Researcher: The target is an ArpU family transcriptional regulator from Bacillus. Its site is a mostly helical surface, with hydrophobic side chains among charged ones, and the design is a 72-residue minibinder with three helices.

Target sequence: MKGDDKNHEIRFKQIERTLKYALDNDQRQIIELKYFGSEKVKDSYVYNELMMRRDSFYENKKIAIRLIATALGII

Starting binder: LSKPLTPLATKKLMVAAFAQVLLEKLKKGPTVEEFIKEKEERLKNDPSLADFAFDNIDDIIQAVEDDIEESR

Computed backbone of the complex, before any changes:
Amino acid sequence: MKGDDKNHEIRFKQIERTLKYALDNDQRQIIELKYFGSEKVKDSYVYNELMMRRDSFYENKKIAIRLIATALGII
Amino acid sequence: LSKPLTPLATKKLMVAAFAQVLLEKLKKGPTVEEFIKEKEERLKNDPSLADFAFDNIDDIIQAVEDDIEESR
């Protein structure tokens, strides 16, 4: 229905704005590498590819996903 | 953005967002049932998000389980 298309556009724009303007570069790289492809991607592939320490990766991933959740109104 | 956001990535990120919230709730001791009840109440004025969470709950739970396993 047309309402469903409008909701998808709203969520797309909420997330896009967060990725462009709220995340720092490390956080954005994590999101793009882990979530933008069609294949499921393991966390270790991501932090090894980005040459990021494991603890720094999980802190940055958590911050990025929380910012997206906030933008969506989930938290 | 080095590449455009796609509808698939949008869906995956919505799942990940709910999964992160569920994971944080589970660390504090609530059940999945309590999580669903809380989200129904918080999202009652935004039924499209509540519908998404309900329609995708299995994927959300799987994402939590994956996060737990990978972060061990």

How do the two meet?

Modeller: The binder's first helix lies against target I15, Y35, I65 and A69. Its second reaches the target's tail at I74 and I75, and its third meets charged residues such as R11, K40 and R54. All structures and binding effects here are computed predictions, not measurements. Each step is compared with the parent, the best design up to that point.

Researcher: Does R72→K gain or lose affinity for the target?

Modeller: Neither; predicted affinity is conserved. The binder's last residue hydrogen-bonds to target R54 through its backbone, which lysine does just as arginine does. The starting design remains the parent.

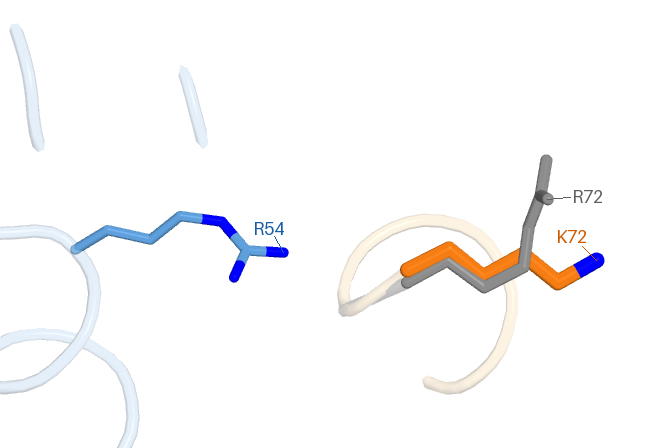
R72→K beside target R54, with the old side chain in gray, the new one in orange and the target in blue. Each close-up shows one of several predicted models, with close polar atoms joined by dashes; a bond that most other predictions lack is treated as absent in the text.

Researcher: Does L13→A improve the fit at the interface?

Modeller: No, predicted binding worsens greatly, and the change is dropped. From the first helix, leucine reaches a hydrophobic cluster formed by target I15, I31, Y35 and I68. Alanine keeps only I15, probably leaving a hollow where the leucine was buried. Binder K12 also loses its hydrogen bond to the backbone of target Y35.

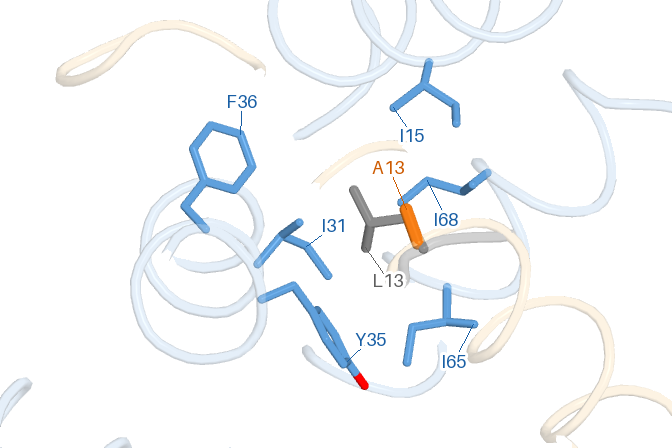
L13→A among target I15, I31, Y35 and I68.

Researcher: After P4→I/D46→N, how well does the design bind?

Modeller: It is expected to bind about as well as before, so the parent stays. Both positions are in loops, and either residue at 4 only grazes target F36. Neutral asparagine gives up the salt bridge from D46 to target R11, which suggests that this charge pair is dispensable here.

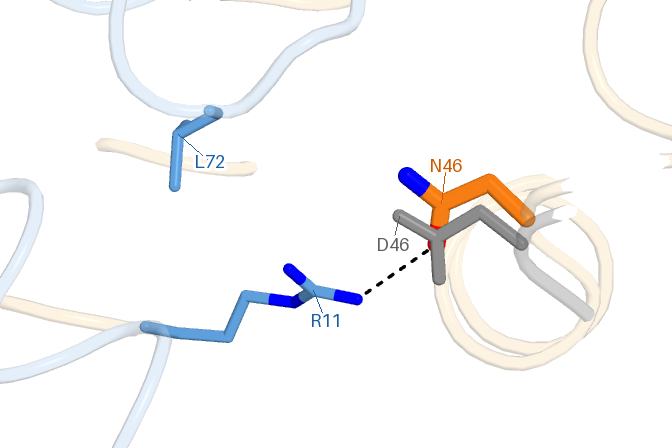
D46→N with target R11 and L72.

Researcher: Is S2→M/M14→W predicted to improve on the parent?

Modeller: No, it is a setback in the model and is not kept. In the opening loop, methionine retains the backbone hydrogen bond to target E32 but lacks serine's hydroxyl for the side-chain bond. Tryptophan in the first helix stays against target R11 and adds L72. The lost bond or the bulky ring could be responsible; the pair does not separate them.

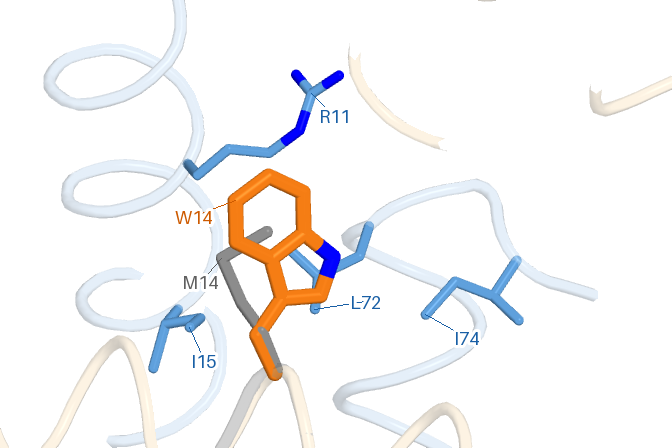
M14→W near target R11, I15, L72 and I74.

Researcher: Does affinity rise or fall with L1→M/K39→A?

Modeller: It is predicted to hold level, leaving the parent in place. Binder L1 rests on target L19, K20 and R28, whereas methionine merely brushes E32. In the second helix, alanine cannot make lysine's hydrogen bond to the backbone of target I74. Neither set of contacts appears essential, though the changes could offset each other.

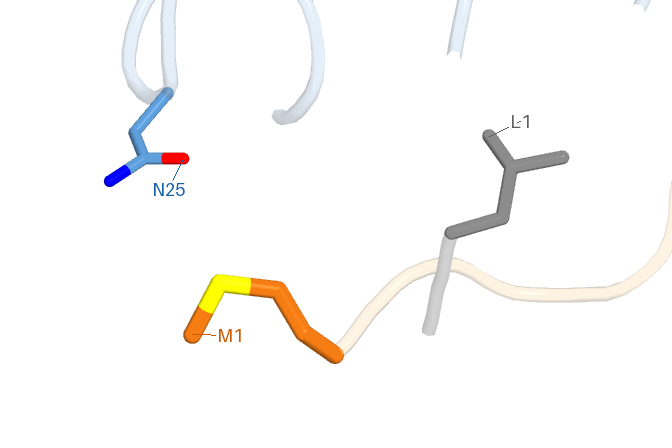
L1→M near target N25, with the old binder overlaid on the new pose.

Researcher: Does Q20→R/D66→E make the surfaces more complementary?

Modeller: No, modelled binding is essentially unchanged, and neither is kept. Arginine in the first helix retains glutamine's contact with target I65 and extends to K62. Glutamate in the third preserves the salt bridge to target K40 and also lies against it. The longer side chains seem to do much the same jobs.

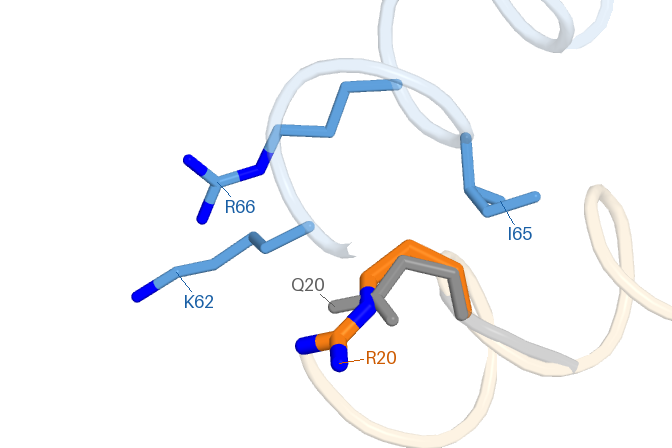
Q20→R with target K62, I65 and R66.

Researcher: How does the binder fare after K39→M?

Modeller: It is predicted to bind better, and this becomes the parent. Lysine's hydrogen bond to the backbone of target I74 gives way to a glancing contact, and binder R42 stops leaning on target I75. An uncharged side chain may suit the hydrophobic tail, but the contacts alone do not explain the gain.

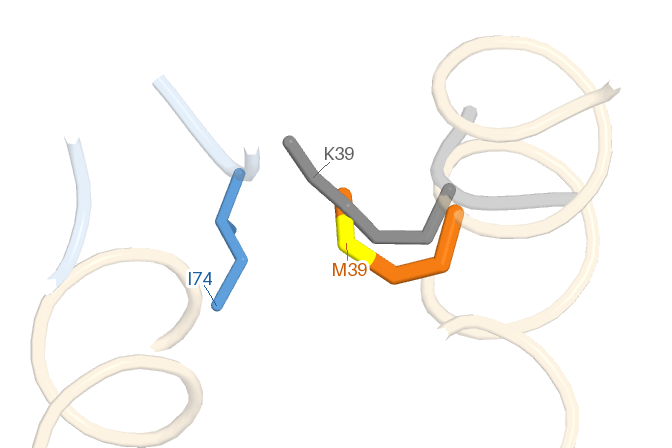
K39→M beside target I74.

Researcher: Is Q20→L an improvement on this parent?

Modeller: No, the predictions are roughly equal, so glutamine stays. Leucine keeps target I65 and adds R66, while binder A16 now meets I65 too. Extra nonpolar contact here brings no evident benefit.

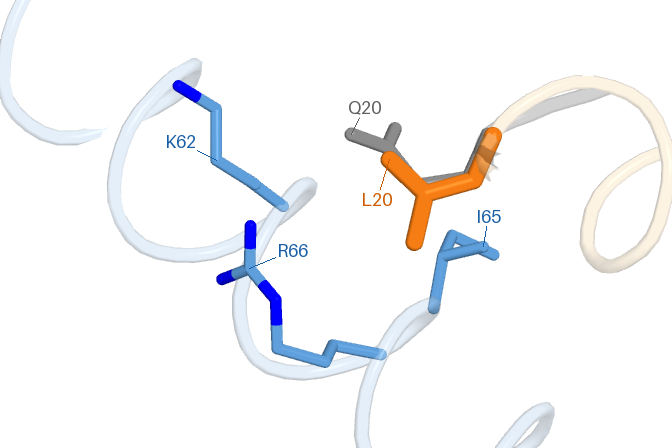
Q20→L alongside target K62, I65 and R66.

Researcher: Does A16→L gain or lose affinity?

Modeller: It loses predicted affinity and is set aside. Alanine in the first helix sits against target Y35. Leucine also reaches I65, but binder K12 no longer lies against Y35, and binder E70 loses a backbone hydrogen bond to target R54. The larger side chain may wedge apart surfaces that already fit closely.

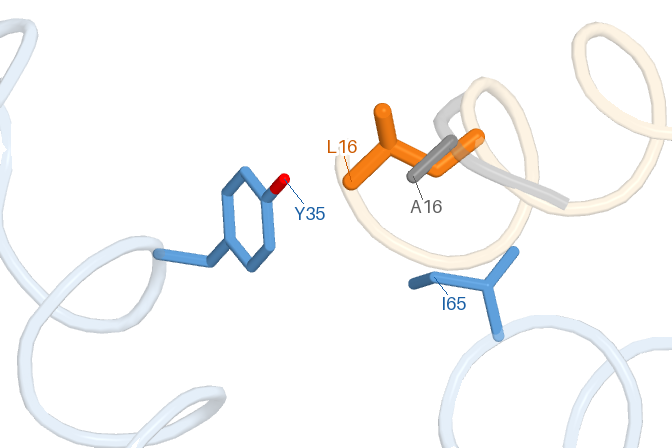
A16→L with target Y35 and I65.

Researcher: Does Q20→W/S48→G give a better fit?

Modeller: No, computed binding stays about the same, and the parent stands. Tryptophan spreads from target I65 onto R66 and I75, while the salt bridge from binder E24 to R66 disappears. Glycine in the third helix loses serine's hydrogen bond to target R11 and most of its contact with N7. Gains and losses may cancel.

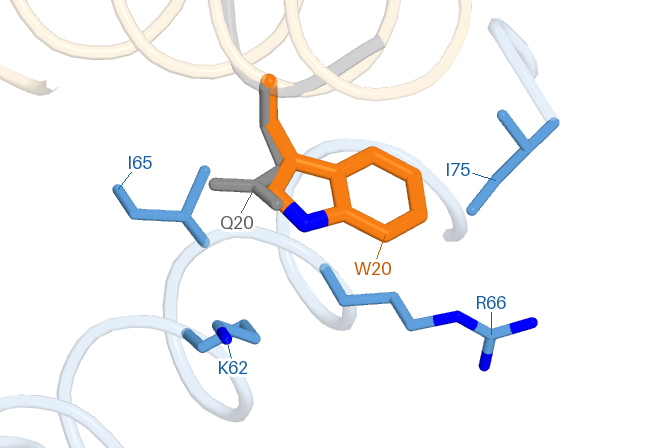
Q20→W near target K62, I65, R66 and I75.

Researcher: How well does it bind with A17→L?

Modeller: Probably less well, by the prediction, so alanine is retained. This first-helix position faces target A69. Leucine adds I65, I68, L72 and I74, but binder L13 loses target I15 and I68, and binder T10 loses F12. The added bulk seems to lift the helix from its seat, so touching more residues need not mean fitting better.

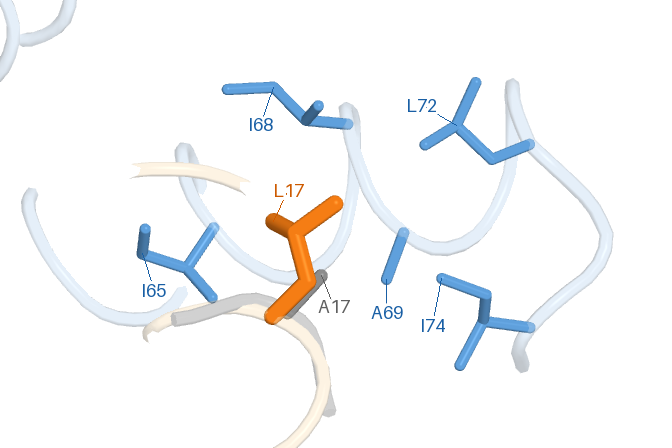
A17→L among target I65, I68, A69, L72 and I74.

Researcher: Would P47→K/A53→M be expected to beat the parent?

Modeller: Yes, it is a predicted improvement, and both changes carry forward. These third-helix positions make no lasting contact with the target before or after. Elsewhere, binder M39 and R42 settle against target I74. The effect may be indirect, through the arrangement of the binder's helices, and cannot be assigned to either change alone.

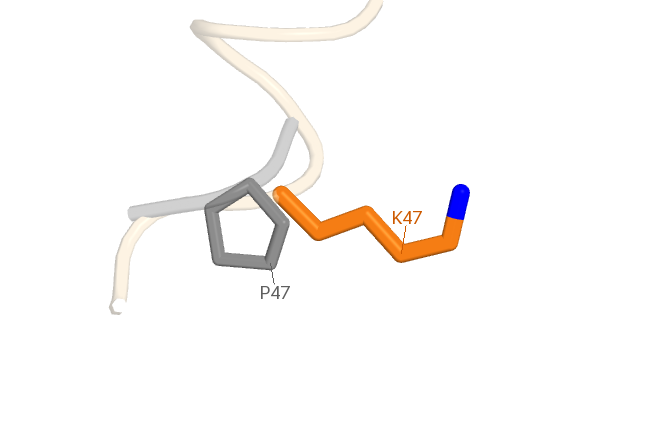
P47→K, with no target residue near enough to be drawn.

Researcher: Is affinity gained or lost with M39→L?

Modeller: The model has it losing affinity, so methionine stays. Both side chains rest on target I74, and the contacts do not explain the difference. Perhaps flexible, unbranched methionine fits this second-helix position in a way that branched leucine cannot.

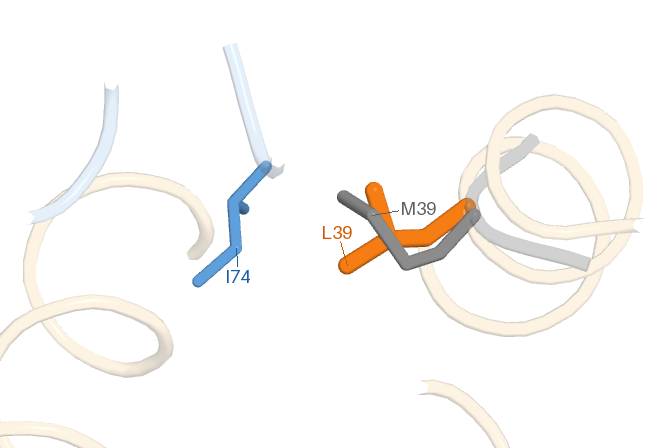
M39→L next to target I74.

Researcher: Does F18→I/E24→A improve complementarity?

Modeller: No, predicted binding is far weaker, and the pair is discarded. Both lie in the first helix. Phenylalanine's ring presses on target I74, which isoleucine hardly reaches, and alanine removes the salt bridge to target R66. Binder R42 and L49 also lose their packing against I74 and R11, respectively. Either change could dominate, although the same salt bridge disappears with Q20→W/S48→G at no net cost.

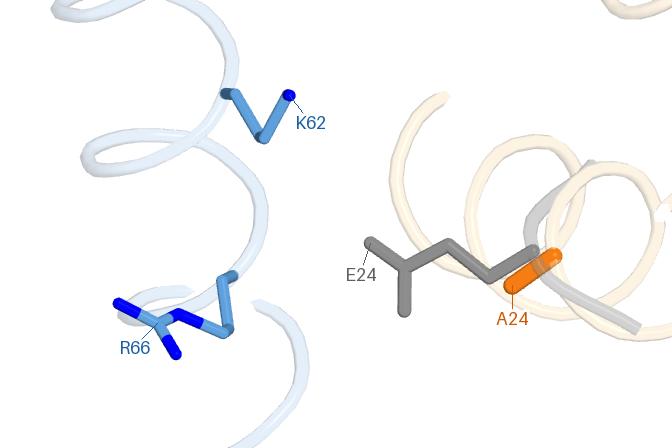
E24→A with target K62 and R66.

Researcher: After K3→M/K12→V, how well does it bind?

Modeller: About as well as before in the model, so neither is adopted. Methionine in the opening loop covers target F36 as lysine does. Valine in the first helix stays against Y35 but cannot hydrogen-bond to the target backbone at Y35 and G37. Nonpolar contact may be much of what these lysines provide.

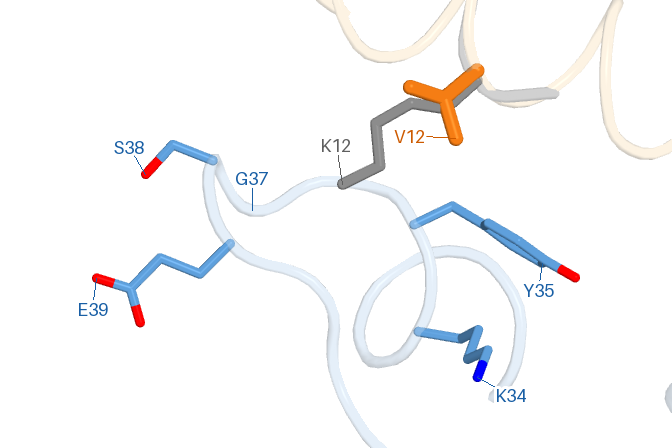
K12→V near target K34, Y35, G37, S38 and E39.

Researcher: Does T10→L/R42→M come out ahead of the parent?

Modeller: No, it is predicted to be roughly equal, and the parent is kept. Leucine turns threonine's light touch from the first helix into firmer contact with target F12 and I15, while binder L13 trades I15 for L19. Methionine in the second helix stays on target I74 but loses arginine's hydrogen bond to its backbone. The contacts look redistributed more than improved.

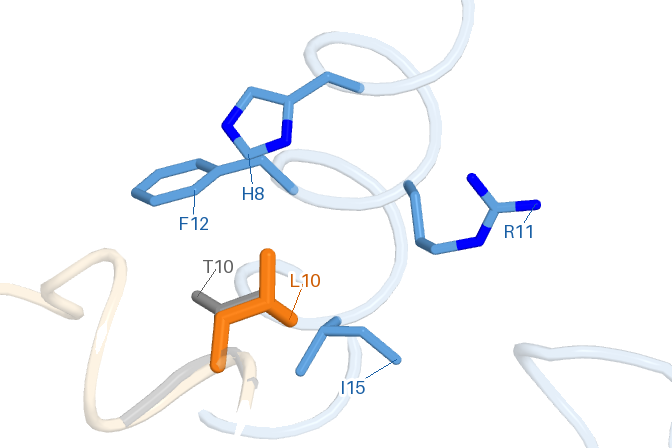
T10→L with target H8, R11, F12 and I15.

Researcher: Does L49→M/D67→I gain or lose affinity?

Modeller: Neither; computed affinity is conserved, and the parent stays. In the third helix, methionine keeps leucine's contact with target R11 and adds L72 and I74. Isoleucine at 67 makes no steady contact, removing both a salt bridge to target K61 and a likely repulsion from target D43. Those effects may balance.

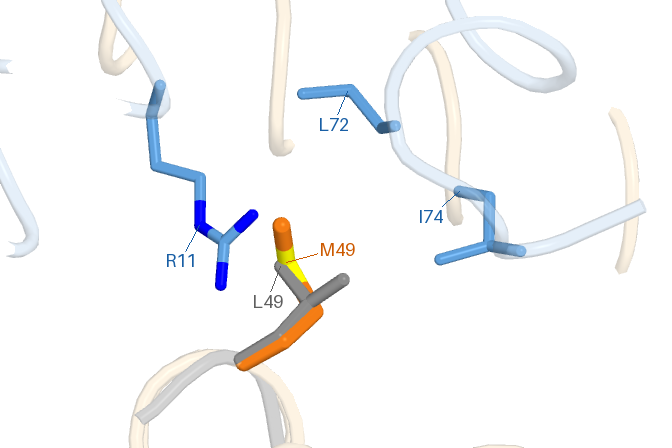
L49→M beside target R11, L72 and I74.

Researcher: Which design is best overall?

Modeller: The one carrying K39→M/P47→K/A53→M. It is predicted to bind far better than the start, and its interface is modelled with confidence.

Final binder: LSKPLTPLATKKLMVAAFAQVLLEKLKKGPTVEEFIKEMEERLKNDKSLADFMFDNIDDIIQAVEDDIEESR

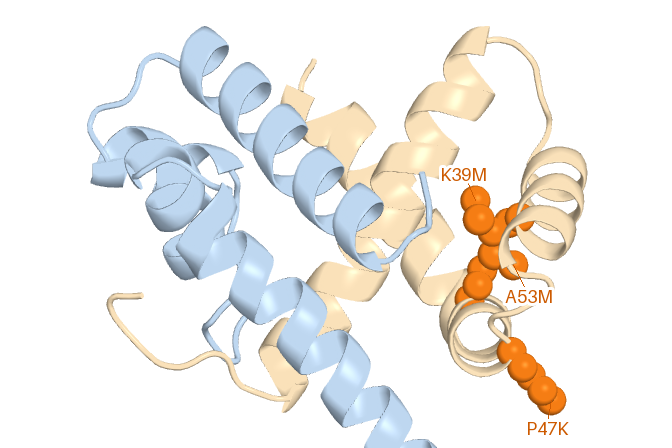
The final complex, with the target in pale blue, the binder in pale orange and the side chains that differ from the start as orange spheres.

Researcher: What does this target want from a binder?

Modeller: The predictions favor a closely seated first helix. That means a sizeable hydrophobic side chain at 13 for target I15, I31, Y35 and I68, with small alanines at 16 and 17, facing Y35 and A69. They also favor keeping aromatic F18 and acidic E24, judged only as a pair, opposite target I74 and R66. Beyond that helix, they prefer methionine at 39 near target I74, and lysine at 47 together with methionine at 53, away from the interface.

Binder position 20 accepts varied side chains, and several hydrogen bonds and salt bridges appear replaceable, at least in the combinations seen. The predictions argue against shrinking 13, enlarging 16 or 17, leucine at 39, and the pairs S2→M/M14→W and F18→I/E24→A. Added bulk is best avoided wherever it displaces neighbors that already fit.